Binding a helical face of ClpS with an antibody Fv

A surface that mixes acids and amides with exposed aromatic and aliphatic side chains poses a double problem: a binder must cover the greasy parts while replacing the water around the polar ones. The target here was such a surface, a mostly helical face of the ATP-dependent Clp protease adaptor ClpS from a Bacteroidales bacterium. All structures and outcomes were computed predictions, and no binding was measured.

Target sequence: MKTSPKKQENIHISNRTEHCLILHNDSKNTFEFIIESLVDLCHHDPYQASQCALIAHYKGKCDIKKGMLEDLELLVKSFNKRGIVVTIE

Starting Fv: VH: EVQLLESGGGLVQPGGSLRLSCAASGFTLSSYSMSWVRQAPGKGLEWVSTISGGLGSTYDAESVKGRFTISRDNSKNTLYLQMNSLRAEDTAVYYCAKVAVGSPRYAGDNLDFPWGQGTLVTVSS VL: QSALTQPRSVSGSPGQSVTISCTGTRSDPLLFVLASWYQQHPGKAPKVIIYDVSRRPSGVPDRFSGSKSGNTASLTISGLQAEDEADYYCSALEGNKTLFGGGTKVTVL

Predicted structure:
């Protein structure tokens, strides 16, 4: 019966559908390199990348992308290769 | 040819509401960050609100936070500013503008930063 | 009251150079990393003439140049021409806020 699993699927989908990639303040990398990386990896337009880098600088961290955990884990690896600190929340 | 055309300005009483529209042509609006910037008669430029390209994150000036909402409709390639709880000090020409930020890697074909011609909002009893 | 300070006016004769300063109220090494400049003739919409500190949009003459040093961004207009008579605004990003200077009127004598 297909209708019985829908309650489980709804709870399952709700709990799994959204995570957030977080950029942290960074004293090693230049502002320009952070912007480049956000454009390259998260497909930000240059303004969004600049704002995220500034917010991380002034506020300590900034949300930079939402998505499925598996996709964000690949992005963490890509950012780590560039020496940029990101985490998933 | 890239163009921005604002509409929706007019005379409104204090406490009233108004929605401004900005029709974009010649480029995909949702790919770029867009701003509303206003200019009171005889005064300088004042930033109002920005929506980022891609994710659509929004940023508002403190003077309008909670009262104005920037948004876009990608199917109509149109930017909006919903203005609520209007005050006399909101009287200004409102400009729609593509944010002037280049790419760190490429100078690209889209180094045009158009502004619309503006739409006048007058808040008066 | 603007967070970016510009002179109210500058003037020069045709062919001369003028420089407009734009200074933040606090020392901030990142304030002007994306500085931009806008030209506005009376009754017209603003036009971007400098973005990313020193780059010119297509169609802007190379006699307009931008730079930054410390807590100050500068716009220089060399070879001043009558059509350069306008108001000029600087702009900067500070965290999640966009700042504009108060504007400078350029007069061509």
């Amino acid at each position: 019966m297909k209708t019985s699993p829908k309650k489980q699927e709804n709870i399952h989908i709700s709990n799994r559908t959204e995570h957030c990639l977080i950029l942290h303040n960074d004293s090693k990398n230049t502002f320009e390199f952070i912007i480049e990386s956000l454009v390259d990896l998260c497909h930000h337009d240059p303004y969004q990348a600049s704002q995220c880098a500034l917010i991380a600088h002034y506020k300590g961290k900034c949300d930079i992308k939402k998505g499925m955990l598996e996709d964000l884990e690949l992005l963490v690896k890509s950012f780590n290769k560039r020496g940029i600190v990101v985490t998933i929340e | 040819e890239v163009q921005l055309l604002e509409s929706g300005g007019g005379l409104v009483q204090p406490g009233g509401s108004l929605r401004l529209s900005c029709a974009a042509s010649g480029f995909t609006l949702s790919s770029y960050s867009m701003s509303w910037v206003r200019q009171a008669p005889g005064k300088g430029l004042e930033w109002v609100s920005t929506i980022s390209g891609g994710l659509g994150s929004t940023y508002d000036a403190e003077s309008v936070k909670g009262r104005f909402t920037i948004s876009r409709d990608n199917s109509k390639n149109t930017l909006y500013l919903q203005m609520n709880s209007l005050r006399a000090e909101d009287t200004a020409v409102y400009y729609c503008a593509k944010v002037a930020v280049g790419s760190p890697r490429y100078a690209g074909d889209n180094l045009d930063f158009p502004w619309g011609q503006g739409t006048l909002v007058t808040v008066s009893s | 009251q603007s967070a970016l300070t510009q002179p109210r006016s500058v003037s020069g004769s045709p062919g001369q150079s003028v420089t407009i300063s734009c200074t933040g109220t606090r020392s901030d090494p990142l304030l002007f990393v994306l500085a931009s400049w806008y030209q506005q003739h009376p009754g017209k919409a603003p036009k971007v003439i400098i973005y990313d500190v020193s780059r010119r949009p297509s169609g802007v003459p190379d006699r307009f140049s931008g730079s930054k040093s410390g807590n100050t961004a500068s716009l220089t207009i060399s070879g001043l021409q009558a059509e350069d008579e306008a108001d000029y605004y600087c702009s900067a990003l500070e965290g999640n806020k966009t700042l504009f200077g108060g504007g400078t009127k350029v007069t061509v004598l």

The prefixes H: and L: mark the binder's heavy and light chains, and target residues carry no prefix. Numbering is sequential along each chain and follows no antibody scheme. Each mutation was made in the working design, the best one found up to that point.

Trial 1. Changing G to N at position H:54 brought a predicted improvement in binding. This CDR-H2 glycine had made no steady contact, whereas asparagine hydrogen-bonded to the backbone of C42 and H43 and, through both side chain and backbone, to Q48. Neighbouring H:L55 also reached I64 and K65. These gains probably outweighed packing lost at Y47 and F31, and the mutation entered the working design.

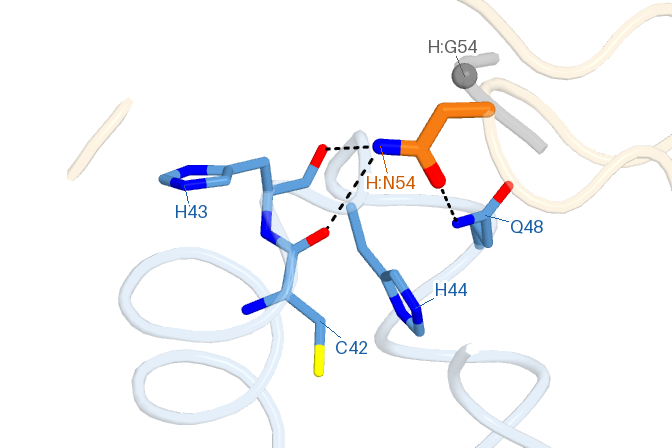
G to N at position H:54 beside C42, H43, H44 and Q48, with the old residue gray, the new one orange and the target's residues blue. These views use one predicted model apiece and draw its polar contacts as dashes; the description keeps to bonds found in a majority of the models.

Trial 2. For S to N at position H:33, the computed verdict was much worse binding. In CDR-H1, serine had hydrogen-bonded to D45 and rested against Y47. The variant could not be placed reliably on the target, so its contacts were unknown, but the larger amide may not have fitted. Serine stayed.

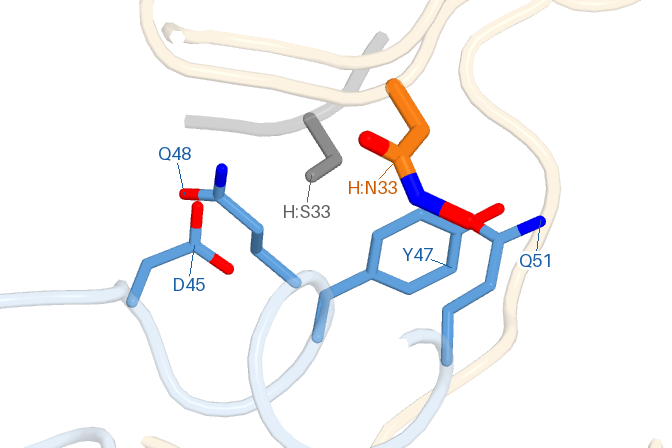
S to N at position H:33, with D45, Y47, Q48 and Q51.

Trial 3. The main point about R to S at position H:105 was that it weakened the modelled interaction. The CDR-H3 arginine had formed salt bridges with E36 and D40, while serine found no lasting partner. The binder shifted, and H:N54 lost hydrogen bonds to C42 and Q48. New packing between H:Y106 and E36 apparently could not compensate, and arginine was retained.

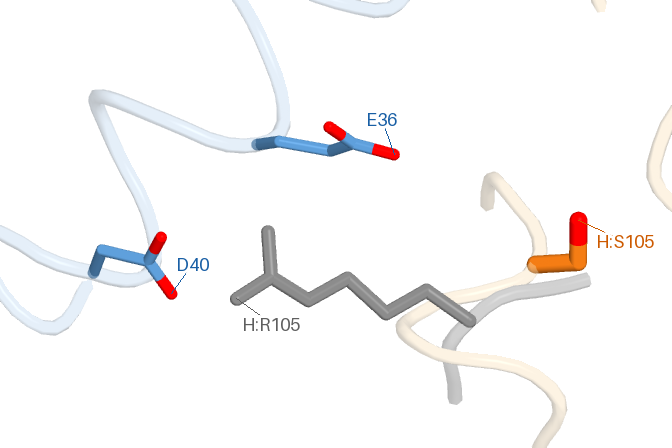
R to S at position H:105, with E36 and D40.

Trial 4. Next to the working design, the variant with S to R at position H:52 was predicted to bind far worse. This CDR-H2 serine had lain against Q48 and hydrogen-bonded to it. No dependable arrangement emerged with arginine, whose length plausibly crowded the loop's approach. The mutation was dropped.

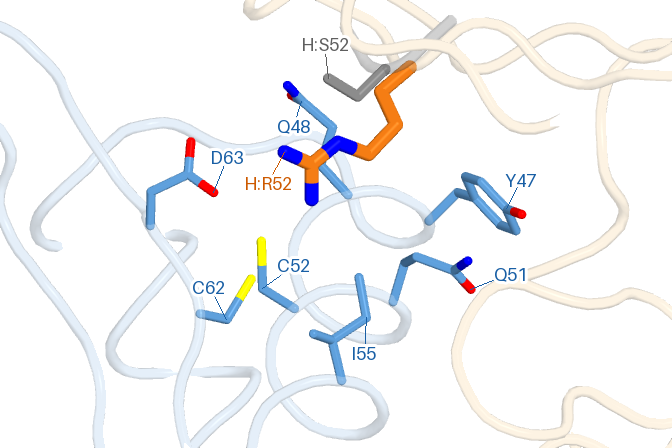
S to R at position H:52, with target residues including Y47, Q48 and Q51.

Trial 5. Predicted affinity after L to S at position L:93 was sharply reduced. From CDR-L3, leucine had packed against Y47, Q51 and L54. The serine variant's placement was uncertain, but a small hydroxyl-bearing side chain would be poor cover for this largely nonpolar patch. Leucine remained.

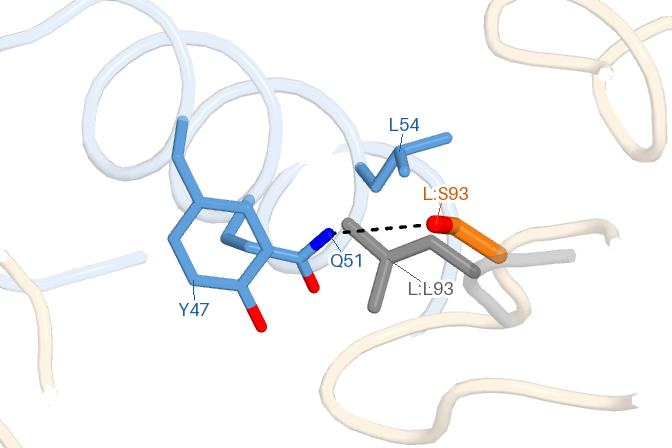
L to S at position L:93, with Y47, Q51 and L54.

Trial 6. For modelled binding, R to Q at position H:105 was harmful. Glutamine preserved the packing against E36 but could not form arginine's salt bridges, and H:N54 again lost bonds to C42 and Q48. Together with the serine result, this suggested that the acidic patch called for positive charge as well as reach. The working design stood.

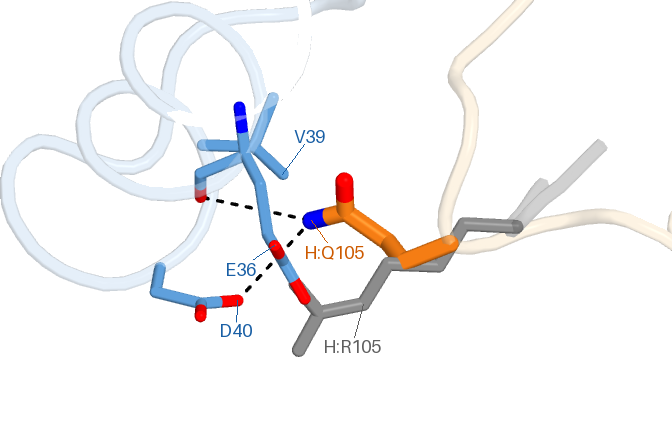
R to Q at position H:105, with E36, V39 and D40.

Trial 7. Changing L to Q at position L:93 led to a predicted loss of binding. Glutamine only grazed Y47, Q51 and L54, where leucine had packed, and contacts elsewhere were both gained and lost. The penalty was milder than with serine, consistent with bulk helping and nonpolar bulk helping more. Leucine was kept.

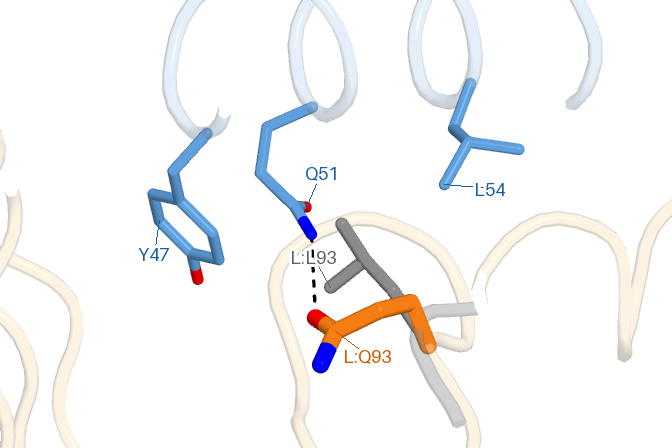
L to Q at position L:93, with Y47, Q51 and L54.

Trial 8. The verdict on G to L at position H:53 was that computed binding worsened greatly. Glycine had hydrogen-bonded to Q48 through its backbone, and the leucine variant yielded no trustworthy complex. This stretch of CDR-H2 may have needed glycine's small size or its unusual backbone angles. The mutation was set aside.

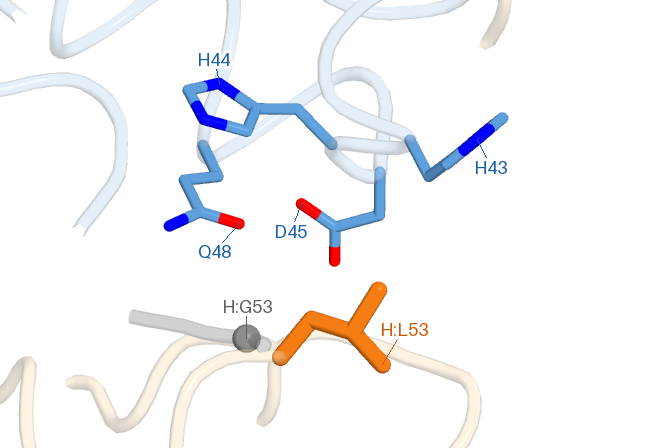
G to L at position H:53, with H43, H44, D45 and Q48.

Trial 9. The thing to know about G to P at position L:95 was that it strengthened the predicted interaction. Glycine had merely brushed the target, while proline packed against L54 and Y58. Its CDR-L3 neighbours L:E94 and L:N96 gained backbone hydrogen bonds to Q51, although H:N54 lost a bond to Q48. The ring probably both supplied nonpolar surface and braced the loop. Proline was carried forward.

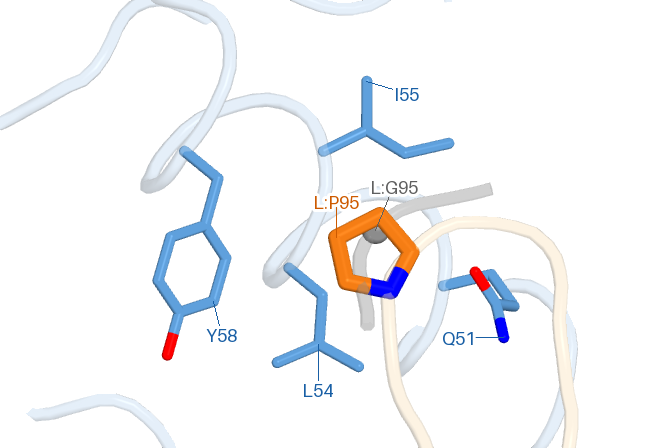
G to P at position L:95, with Q51, L54, I55 and Y58.

Trial 10. Compared with this updated working design, the variant with P to S at position L:95 was expected to bind far worse. Serine still met Y58 but lost L54, and both flanking backbone bonds to Q51 disappeared. That supported the idea that proline shaped the loop in a way neither glycine nor serine did. Proline stayed.

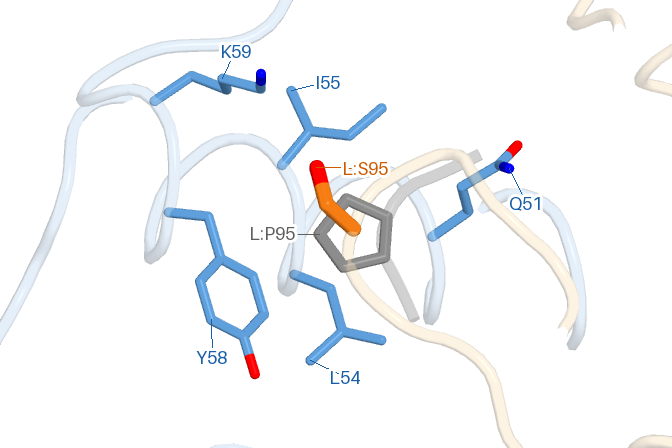
P to S at position L:95, with Q51, L54, I55, Y58 and K59.

Trial 11. Computed affinity after T to Q at position H:50 was reduced. Threonine, in CDR-H2, had packed against Y47; glutamine did so too and added a hydrogen bond, as did L:T98. However, H:S52 lost its bond to Q48 and H:Y59 its packing against Y47. The new bonds seemingly did not repay the disturbance nearby, so threonine was retained.

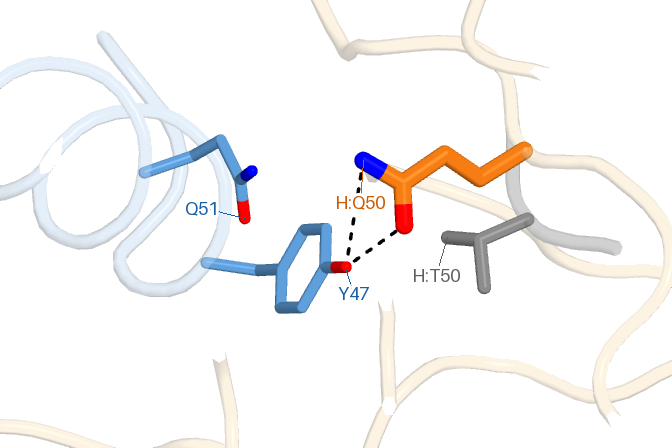
T to Q at position H:50, with Y47 and Q51.

Trial 12. For predicted binding, N to E at position L:96 was beneficial. Glutamate kept asparagine's backbone bond to Q51 and packing against I55, and added a salt bridge with K59. CDR-H2 also gained hydrogen bonds to Q48. Pairing a charge while preserving the residue's existing contacts likely explained the gain, and the mutation joined the working design.

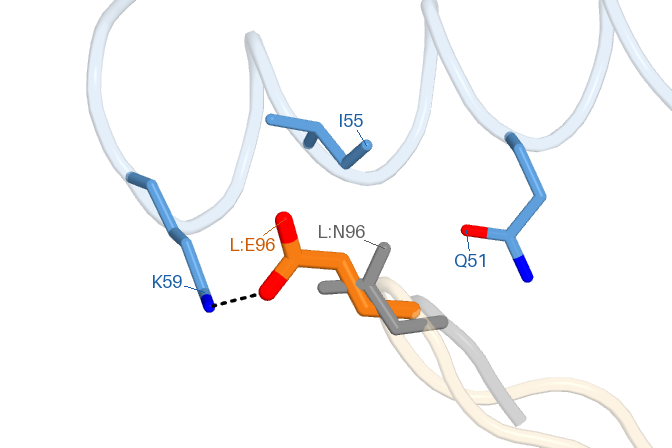
N to E at position L:96, with Q51, I55 and K59.

Trial 13. Introducing S to R at position H:52, now in the newer working design, resulted in a predicted loss of binding. Arginine lay against Q48 without serine's hydrogen bond, while H:G53 lost its backbone bond to D45 and H:Y59 its packing against Y47. The setback was smaller than in trial 4, but again suggested limited room. Serine remained.

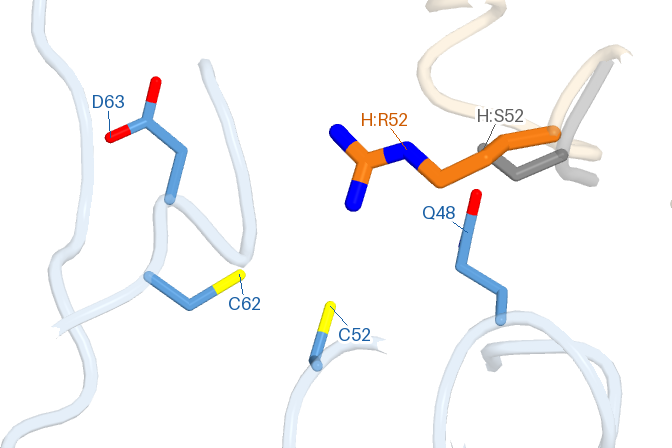
S to R at position H:52, with Q48, C52, C62 and D63.

Trial 14. For L to G at position H:55, the computed verdict was roughly steady binding. Leucine's packing against Q48 and I64 and its backbone bond to Q48 vanished, along with several neighbouring hydrogen bonds. H:S57 and H:Y59 formed new bonds to Q48, which may have offset the losses. The working design kept leucine.

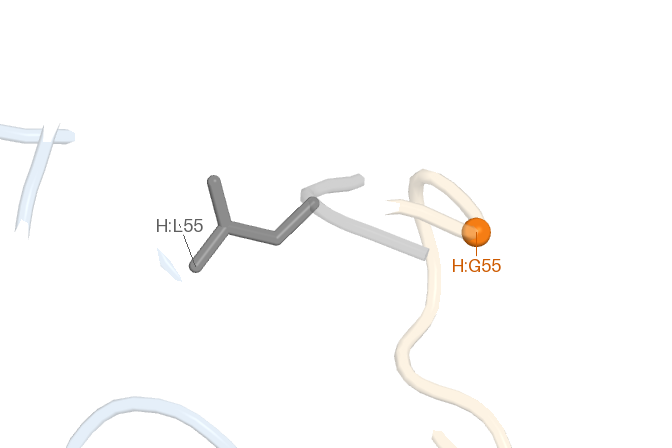
L to G at position H:55, with the old binder laid onto the new pose and no target residue near enough to draw.

Trial 15. The point about Y to H at position H:32 was that it left the modelled interaction essentially alone. Both rings only skimmed D45 from CDR-H1, so there was probably little to gain or lose in the exchange. Tyrosine stayed.

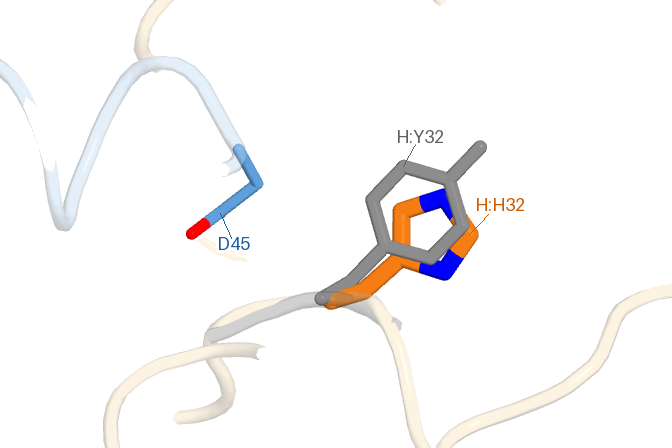
Y to H at position H:32, with D45.

The best design overall came from trial 12 and combined G to N at position H:54, G to P at position L:95 and N to E at position L:96. It was predicted to bind far better than the starting Fv, with a confidently modelled interface.

Final Fv: VH: EVQLLESGGGLVQPGGSLRLSCAASGFTLSSYSMSWVRQAPGKGLEWVSTISGNLGSTYDAESVKGRFTISRDNSKNTLYLQMNSLRAEDTAVYYCAKVAVGSPRYAGDNLDFPWGQGTLVTVSS VL: QSALTQPRSVSGSPGQSVTISCTGTRSDPLLFVLASWYQQHPGKAPKVIIYDVSRRPSGVPDRFSGSKSGNTASLTISGLQAEDEADYYCSALEPEKTLFGGGTKVTVL

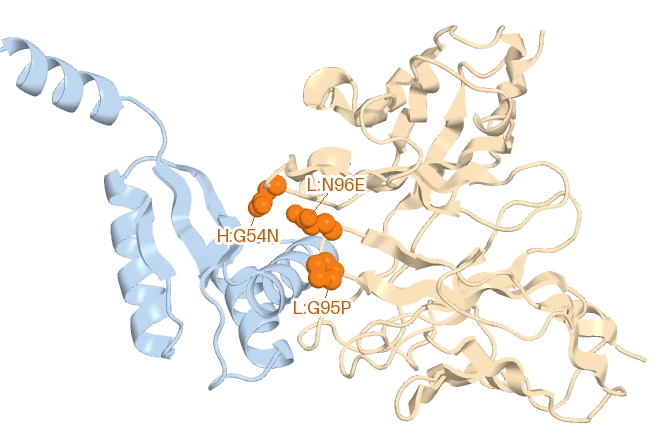
The final complex, with the target pale blue, the binder pale orange and the side chains that differ from the start as orange spheres.

Around D45 and Q48, the predictions favored compact hydrogen-bonding residues: serine at H:33 and H:52, glycine at H:53 and asparagine at H:54. Along the surface formed by Y47, L54 and Y58, they favored threonine at H:50, nonpolar leucine at L:93 and proline at L:95, with the adjacent backbone bonded to Q51. They also favored complementary charges, with arginine at H:105 facing E36 and D40, and glutamate at L:96 facing K59.

The changes to avoid, by these predictions, were larger side chains at H:33, H:50, H:52 and H:53, polar replacements at L:93 and L:95, and loss of the charge at H:105. Positions H:32 and H:55 each tolerated the one substitution tried.